Interviewer: The target is a Cro/Cl family transcriptional regulator from Burkholderiales.

Target sequence: MLYKKNLYRIDASACPSGNVMNDSIDRAVKHFGSMSAMARHLGLSSYTVIQQWKIAGRVPAEHCPNIERLCGGVVRCEDLNDRVDWAFVRASAQVTS

Starting minibinder sequence: SVARKYRKLKKALKVIIKYLEKNAESATDKNILKDLKLILKDLEKYTPESISEEILQDQINNFKDEVAQDPKLKRIGEKIMYN

Co-folded model of the target and the binder:
């Protein structure tokens, strides 16, 4: 954002980057009740790990299936991480059964 | 108000951290101590005037869920937060 009178980055609401995955992370946090509760259910060292994920805009792939399962599908792996071909992962699981 | 809640949360964090530094024996209480120190450090990046209500509420929720793991800490936290 350039030098407009309303400095959008101060408000963050007008021109945020990476917010689609942050919205999904926030929905997961709301499901658990807090970042602390979510970290505990996931076996993380502290709630600050989840804060780091929000800054990065992505959940590490190793945690995505557990979050989807524990949230009952409210958030999906595709919503949490855009670096993994989740369609291939899901299809591969069906083939092996 | 936001500033009032900020000061109450900061007070509750300091009281319980001090208690746990002296009395924590279980792995659960030691982990609670670690997490409360991180919450306090994060809270201190803001002033009562600069913190948004959303950020403050996130830290209040983190604090509440941490102390809920130990009924004695939960009681102490509630007394300070709801005086």
């Amino acid at each position: 954002m350039l030098y407009k009178k309303n400095l959008y980055r101060i408000d963050a609401s007008a021109c945020p980057s990476g917010n689609v995955m942050n919205d999904s992370i926030d929905r997961a946090v709301k499901h658990f009740g807090s970042m602390s509760a979510m970290a505990r259910h996931l076996g993380l060292s502290s709630y600050t790990v989840i804060q780091q994920w929000k800054i990065a805009g992505r959940v590490p792939a190793e945690h995505c299936p557990n979050i989807e399962r524990l949230c009952g599908g409210v958030v999906r792996c595709e919503d949490l991480n855009d670096r993994v071909d989740w369609a291939f992962v899901r299809a591969s699981a069906q083939v092996t059964s | 108000s936001v500033a009032r809640k900020y000061r109450k949360l900061k007070k509750a964090l300091k009281v319980i951290i001090k208690y746990l530094e002296k009395n924590a024996e279980s792995a659960t209480d030691k982990n609670i101590l670690k997490d409360l120190k991180l919450i306090l450090k994060d809270l201190e990046k803001y002033t009562p005037e600069s913190i948004s209500e959303e950020i403050l509420q996130d830290q209040i929720n983190n604090f509440k869920d941490e102390v809920a793991q130990d009924p004695k800490l939960k009681r102490i936290g509630e007394k300070i937060m709801y005086n």

Designer: All structures and binding outcomes here are computed predictions, not measurements.

Interviewer: What does D to R at position 58 of the binder do?

Designer: Predicted affinity is lower. D58, in helix 3, rests against the target's M35, whereas with arginine the binder cannot be placed reliably. A long, positive side chain may fit poorly there.

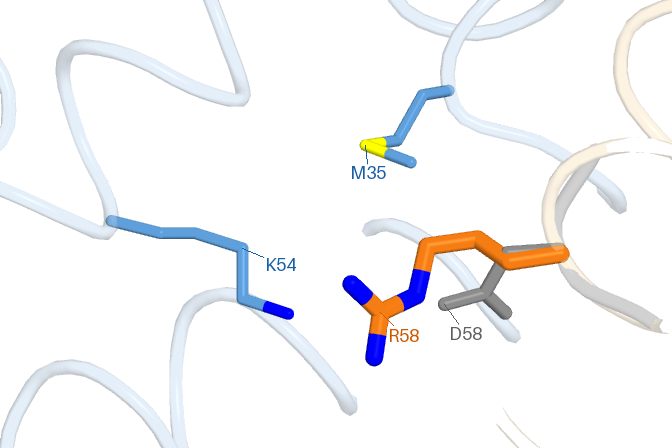
D to R at position 58, overlaid on the baseline pose near target M35 and K54, with the old side chain gray, the new one orange and target residues blue. These views use one predicted model apiece and draw its polar contacts as dashes; the text follows the consensus of the predictions, so the two can differ.

Interviewer: And N to E at position 62, in the same helix?

Designer: It ranks lower, and its placement is uncertain. N62 hydrogen-bonds to the backbone of target M35 and S36 and lies against S36 and Y47. Glutamate is longer and lacks the amide's hydrogen-bond donor, so it probably cannot reproduce those bonds.

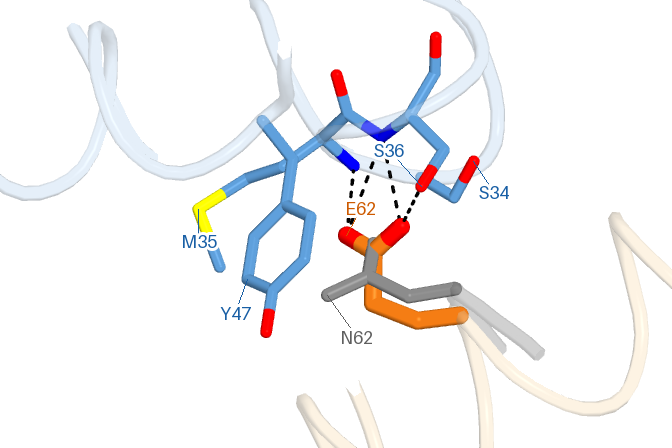
N to E at position 62, with target S34, M35, S36 and Y47.

Interviewer: What about D to M at position 58?

Designer: This is a poorer predicted binder, with no dependable pose. Methionine might seem a natural partner for target M35, but both replacements here are longer than aspartate and remove its negative charge. Either difference could matter.

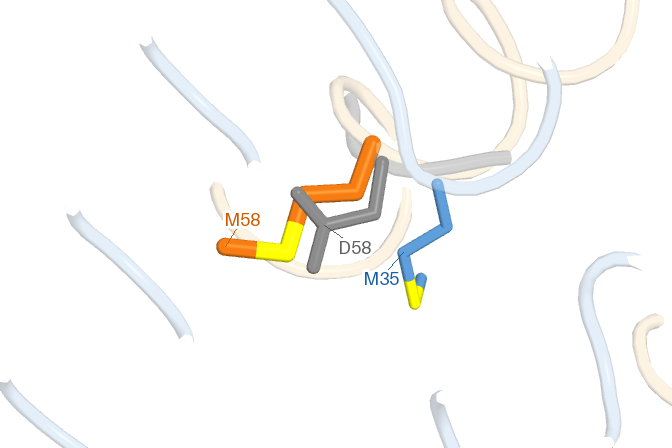
D to M at position 58, overlaid on the baseline pose beside target M35.

Interviewer: How does N to Q at position 62 fare?

Designer: It is predicted to be damaging, and the binding arrangement is unresolved. Glutamine keeps the amide but, like glutamate, adds a carbon. That suggests the bonds to the target backbone depend on asparagine's shorter reach.

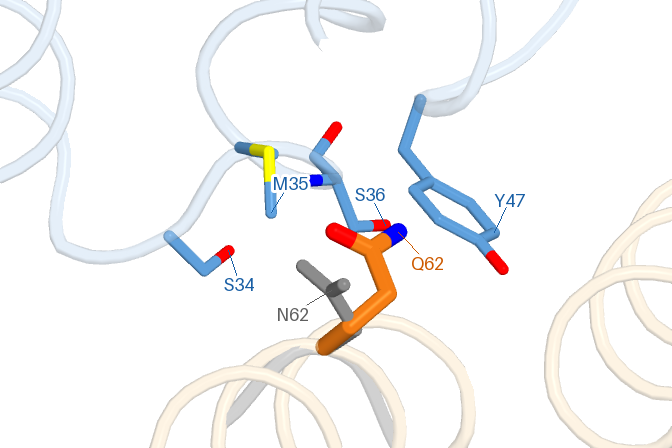
N to Q at position 62, overlaid on the baseline pose with target S34, M35, S36 and Y47.

Interviewer: Next door, N to Y at position 61?

Designer: The design ranks lower. N61 only grazes the target's loop residues G33 and S34. A bulky ring may be hard to accommodate there, but without a trustworthy pose that is a guess.

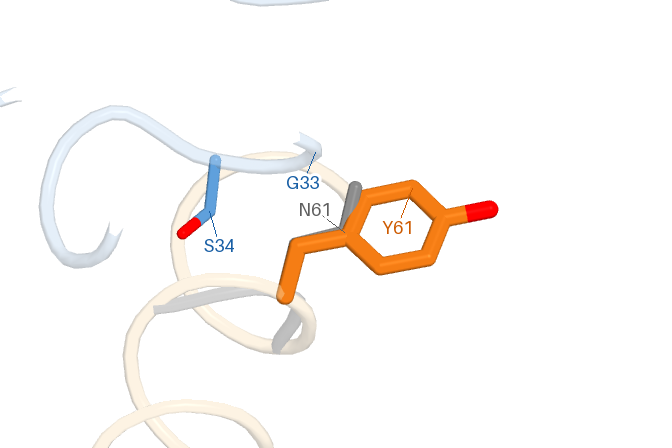
N to Y at position 61, overlaid on the baseline pose near target G33 and S34.

Interviewer: In helix 2, what happens with D to E at position 42?

Designer: Predicted affinity falls. D42 hydrogen-bonds to target Q51, while the glutamate design has no clear placement. The charge is unchanged, so the extra length probably misplaces the carboxylate.

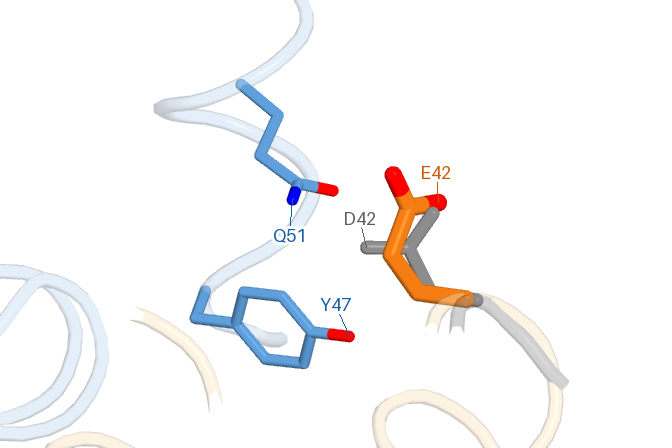
D to E at position 42, overlaid on the baseline pose with target Y47 and Q51.

Interviewer: And K to A at position 34?

Designer: That gives a poorer predicted binder. The binder's K34, in helix 2, hydrogen-bonds to the backbone of target S45. Alanine's methyl group cannot do that, which may be why no reliable pose emerges.

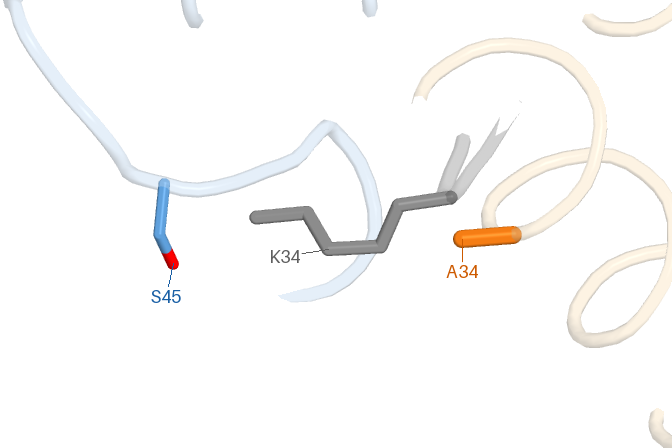
K to A at position 34, beside target S45.

Interviewer: What about D to N at position 35?

Designer: Predicted affinity is much higher, and this becomes the baseline. D35, in helix 2, only brushes target S45, S46 and Y47. N35 hydrogen-bonds to the S45 backbone and to S46, and nestles against S46. Asparagine is about aspartate's size but can donate hydrogen bonds, which plausibly suits this serine loop. The binder's L38 also gains packing against target Y47, while its K34 gives up the bond to S45.

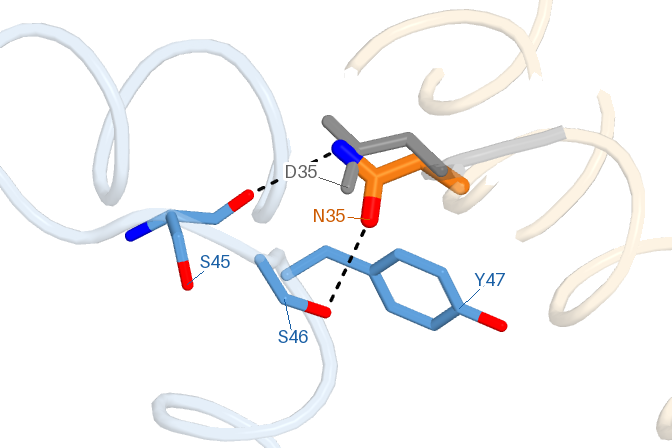
D to N at position 35, with target S45, S46 and Y47.

Interviewer: On that baseline, how does L to I at position 38 do?

Designer: It ranks lower. L38, in helix 2, bonds through its backbone to target Y47 and packs against Y47 and T48. Isoleucine keeps only the Y47 packing, and the binder's N35 loses its hold on the serine loop. Binder Q59 gains a hydrogen bond to Y47, and binder D65 a salt bridge to target R40, but these apparently do not compensate.

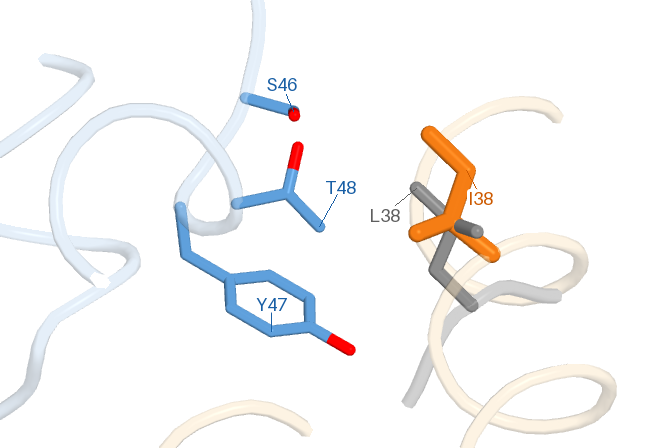
L to I at position 38, with target S46, Y47 and T48.

Interviewer: And I to P at position 39?

Designer: It is predicted to be severely damaging, leaving no credible pose. I39 lies against target Y47 and hydrogen-bonds to it through the binder's backbone. Proline has no backbone NH and tends to kink helices, so it probably distorts this stretch of helix 2.

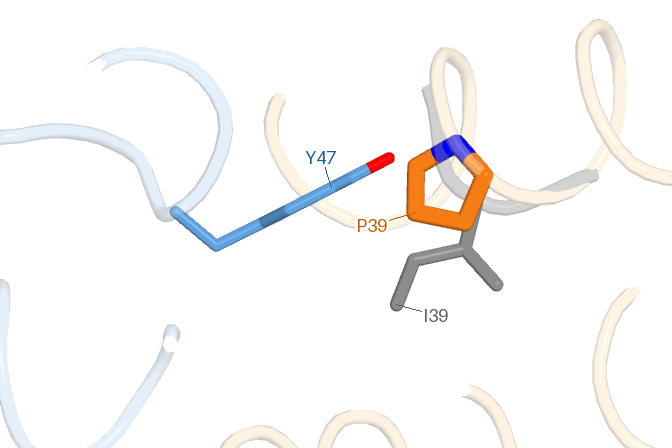
I to P at position 39, overlaid on the baseline pose beside target Y47.

Interviewer: What does Q to E at position 69 do?

Designer: Predicted affinity is far lower. Q69, in helix 3, leans on target R40. Glutamate could in principle form a salt bridge there, yet the binder's placement becomes uncertain. Extra negative charge near the binder's D65 and E66 might be unfavorable, but the contacts do not settle it.

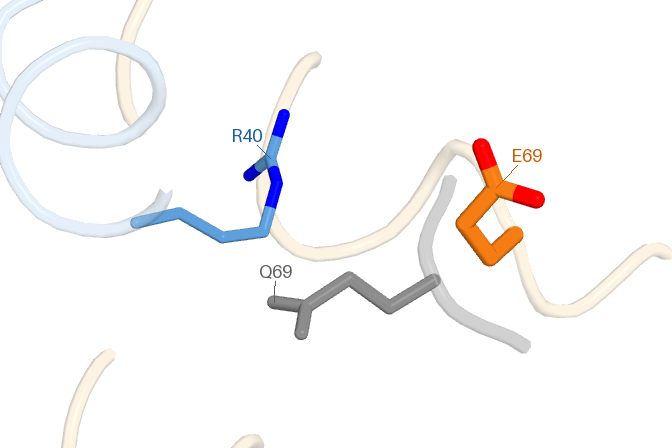
Q to E at position 69, beside target R40.

Interviewer: How about L to V at position 38?

Designer: This is a much poorer predicted binder. Valine still touches target Y47 but loses leucine's backbone bond and T48 contact. Binder N35 again lets go of the serine loop, and Q59 gains a bond to Y47. Both valine and isoleucine branch next to the backbone, which may shift how helix 2 sits, and the smaller valine fills less space.

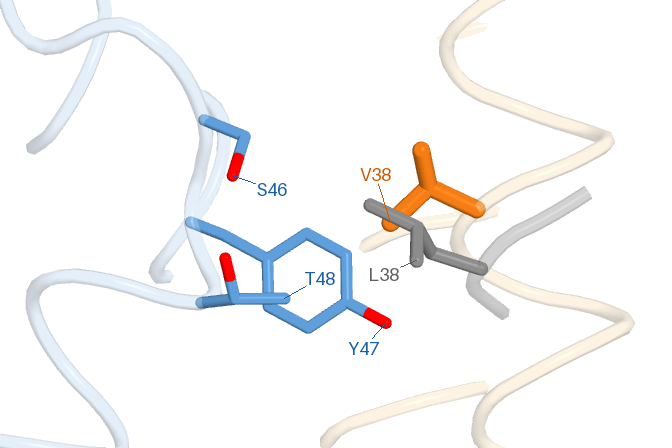
L to V at position 38, with target S46, Y47 and T48.

Interviewer: And E to K at position 54 of the binder?

Designer: It ranks higher and becomes the baseline. E54, in helix 3, has no consistent contact with the target. The new lysine lies near the target's own K54, and like charges would normally repel, so the contacts do not explain the gain.

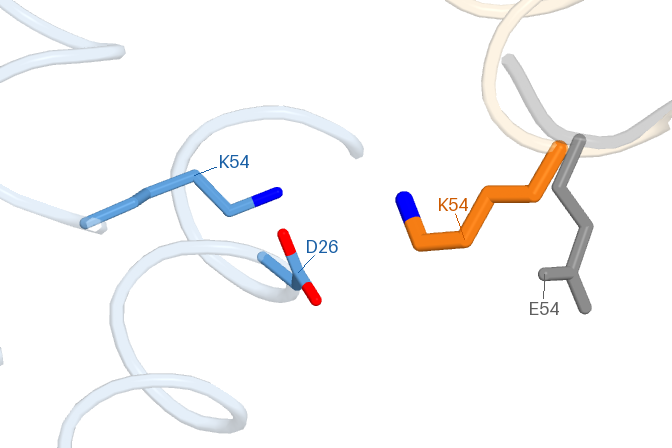
E to K at position 54, with target D26 and K54.

Interviewer: What does N to Y at position 61 do on this baseline?

Designer: Predicted affinity drops. N61 now packs against target S34, whereas tyrosine only skims G33 and S34. The binder's N31 and N35 lose their hydrogen bonds to the serine loop, although its K34 bonds to S45 and its Q59 engages Y47. The ring may nudge the binder into a less favorable position.

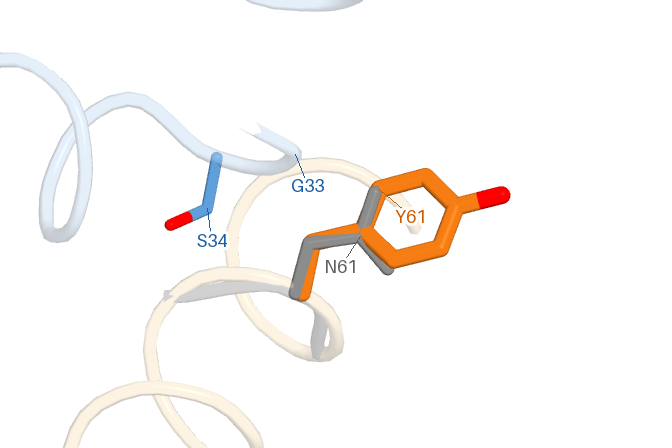
N to Y at position 61, with target G33 and S34.

Interviewer: What about I to M at position 39?

Designer: The mutation is predicted to be advantageous and joins the baseline. Methionine keeps both the backbone bond and the packing with target Y47. Binder N31, N35 and D65 gain packing against target S45, Y47 and S34, respectively, and the two lysines at position 54 separate. Binder N61 loses its S34 contact, and N62 its bond to target M35. A flexible, unbranched side chain may let the helices settle more comfortably.

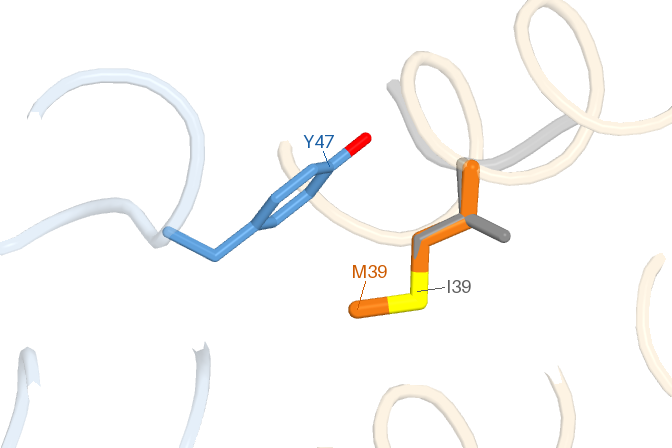
I to M at position 39, beside target Y47.

Interviewer: And K to N at position 34?

Designer: It is predicted to be tolerated, ranking about the same, so the baseline stays. The binder's K34 now hardly reaches target S45, and asparagine makes no lasting contact. Binder N31 also stops packing against S45. Lysine probably mattered more in the starting design, before N35 took over bonding to that loop.

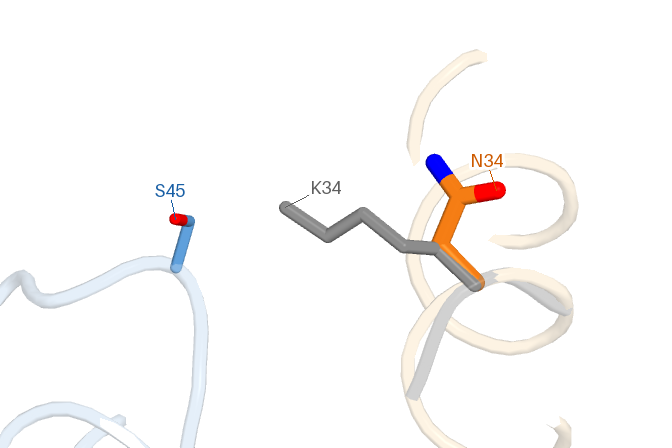
K to N at position 34, beside target S45.

Interviewer: Which design ranks highest overall?

Designer: The one carrying D to N at position 35, E to K at position 54 and I to M at position 39. Its predicted affinity is far above the start's, and its interface is modelled with confidence.

Final sequence: SVARKYRKLKKALKVIIKYLEKNAESATDKNILKNLKLMLKDLEKYTPESISEKILQDQINNFKDEVAQDPKLKRIGEKIMYN

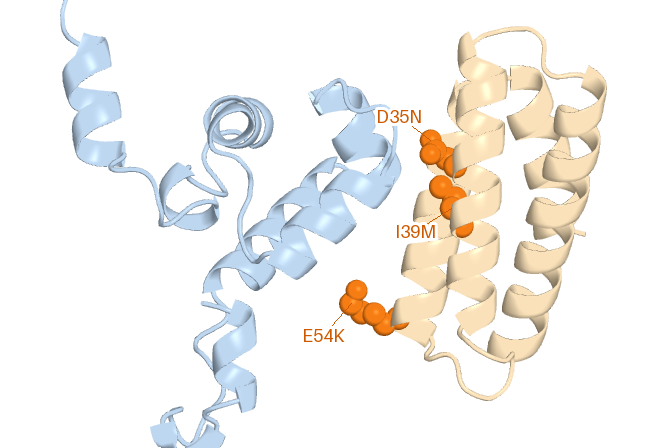
The final complex, with the target pale blue, the binder pale orange and side chains that differ from the start as orange spheres.

Interviewer: What does this target want from a binder?

Designer: In helix 2, the predictions favor neutral amides, N31 and especially N35, bonding to the target's S45 and S46 loop. Around target Y47, they favor hydrophobic side chains that do not branch next to the backbone, L38 and M39. The short, acidic D42 bonds to Y47 and Q51.

In helix 3, they favor a short amide, N62, against the backbone of target S36, and the neutral Q69 against R40. D65 and E66 bond to target S34 and S36, though neither is varied. Lysine is preferred to glutamate at binder position 54, for unclear reasons.

The predictions argue against longer side chains at binder positions 42, 58 and 62, tyrosine at 61, isoleucine or valine at 38, proline at 39 and glutamate at 69.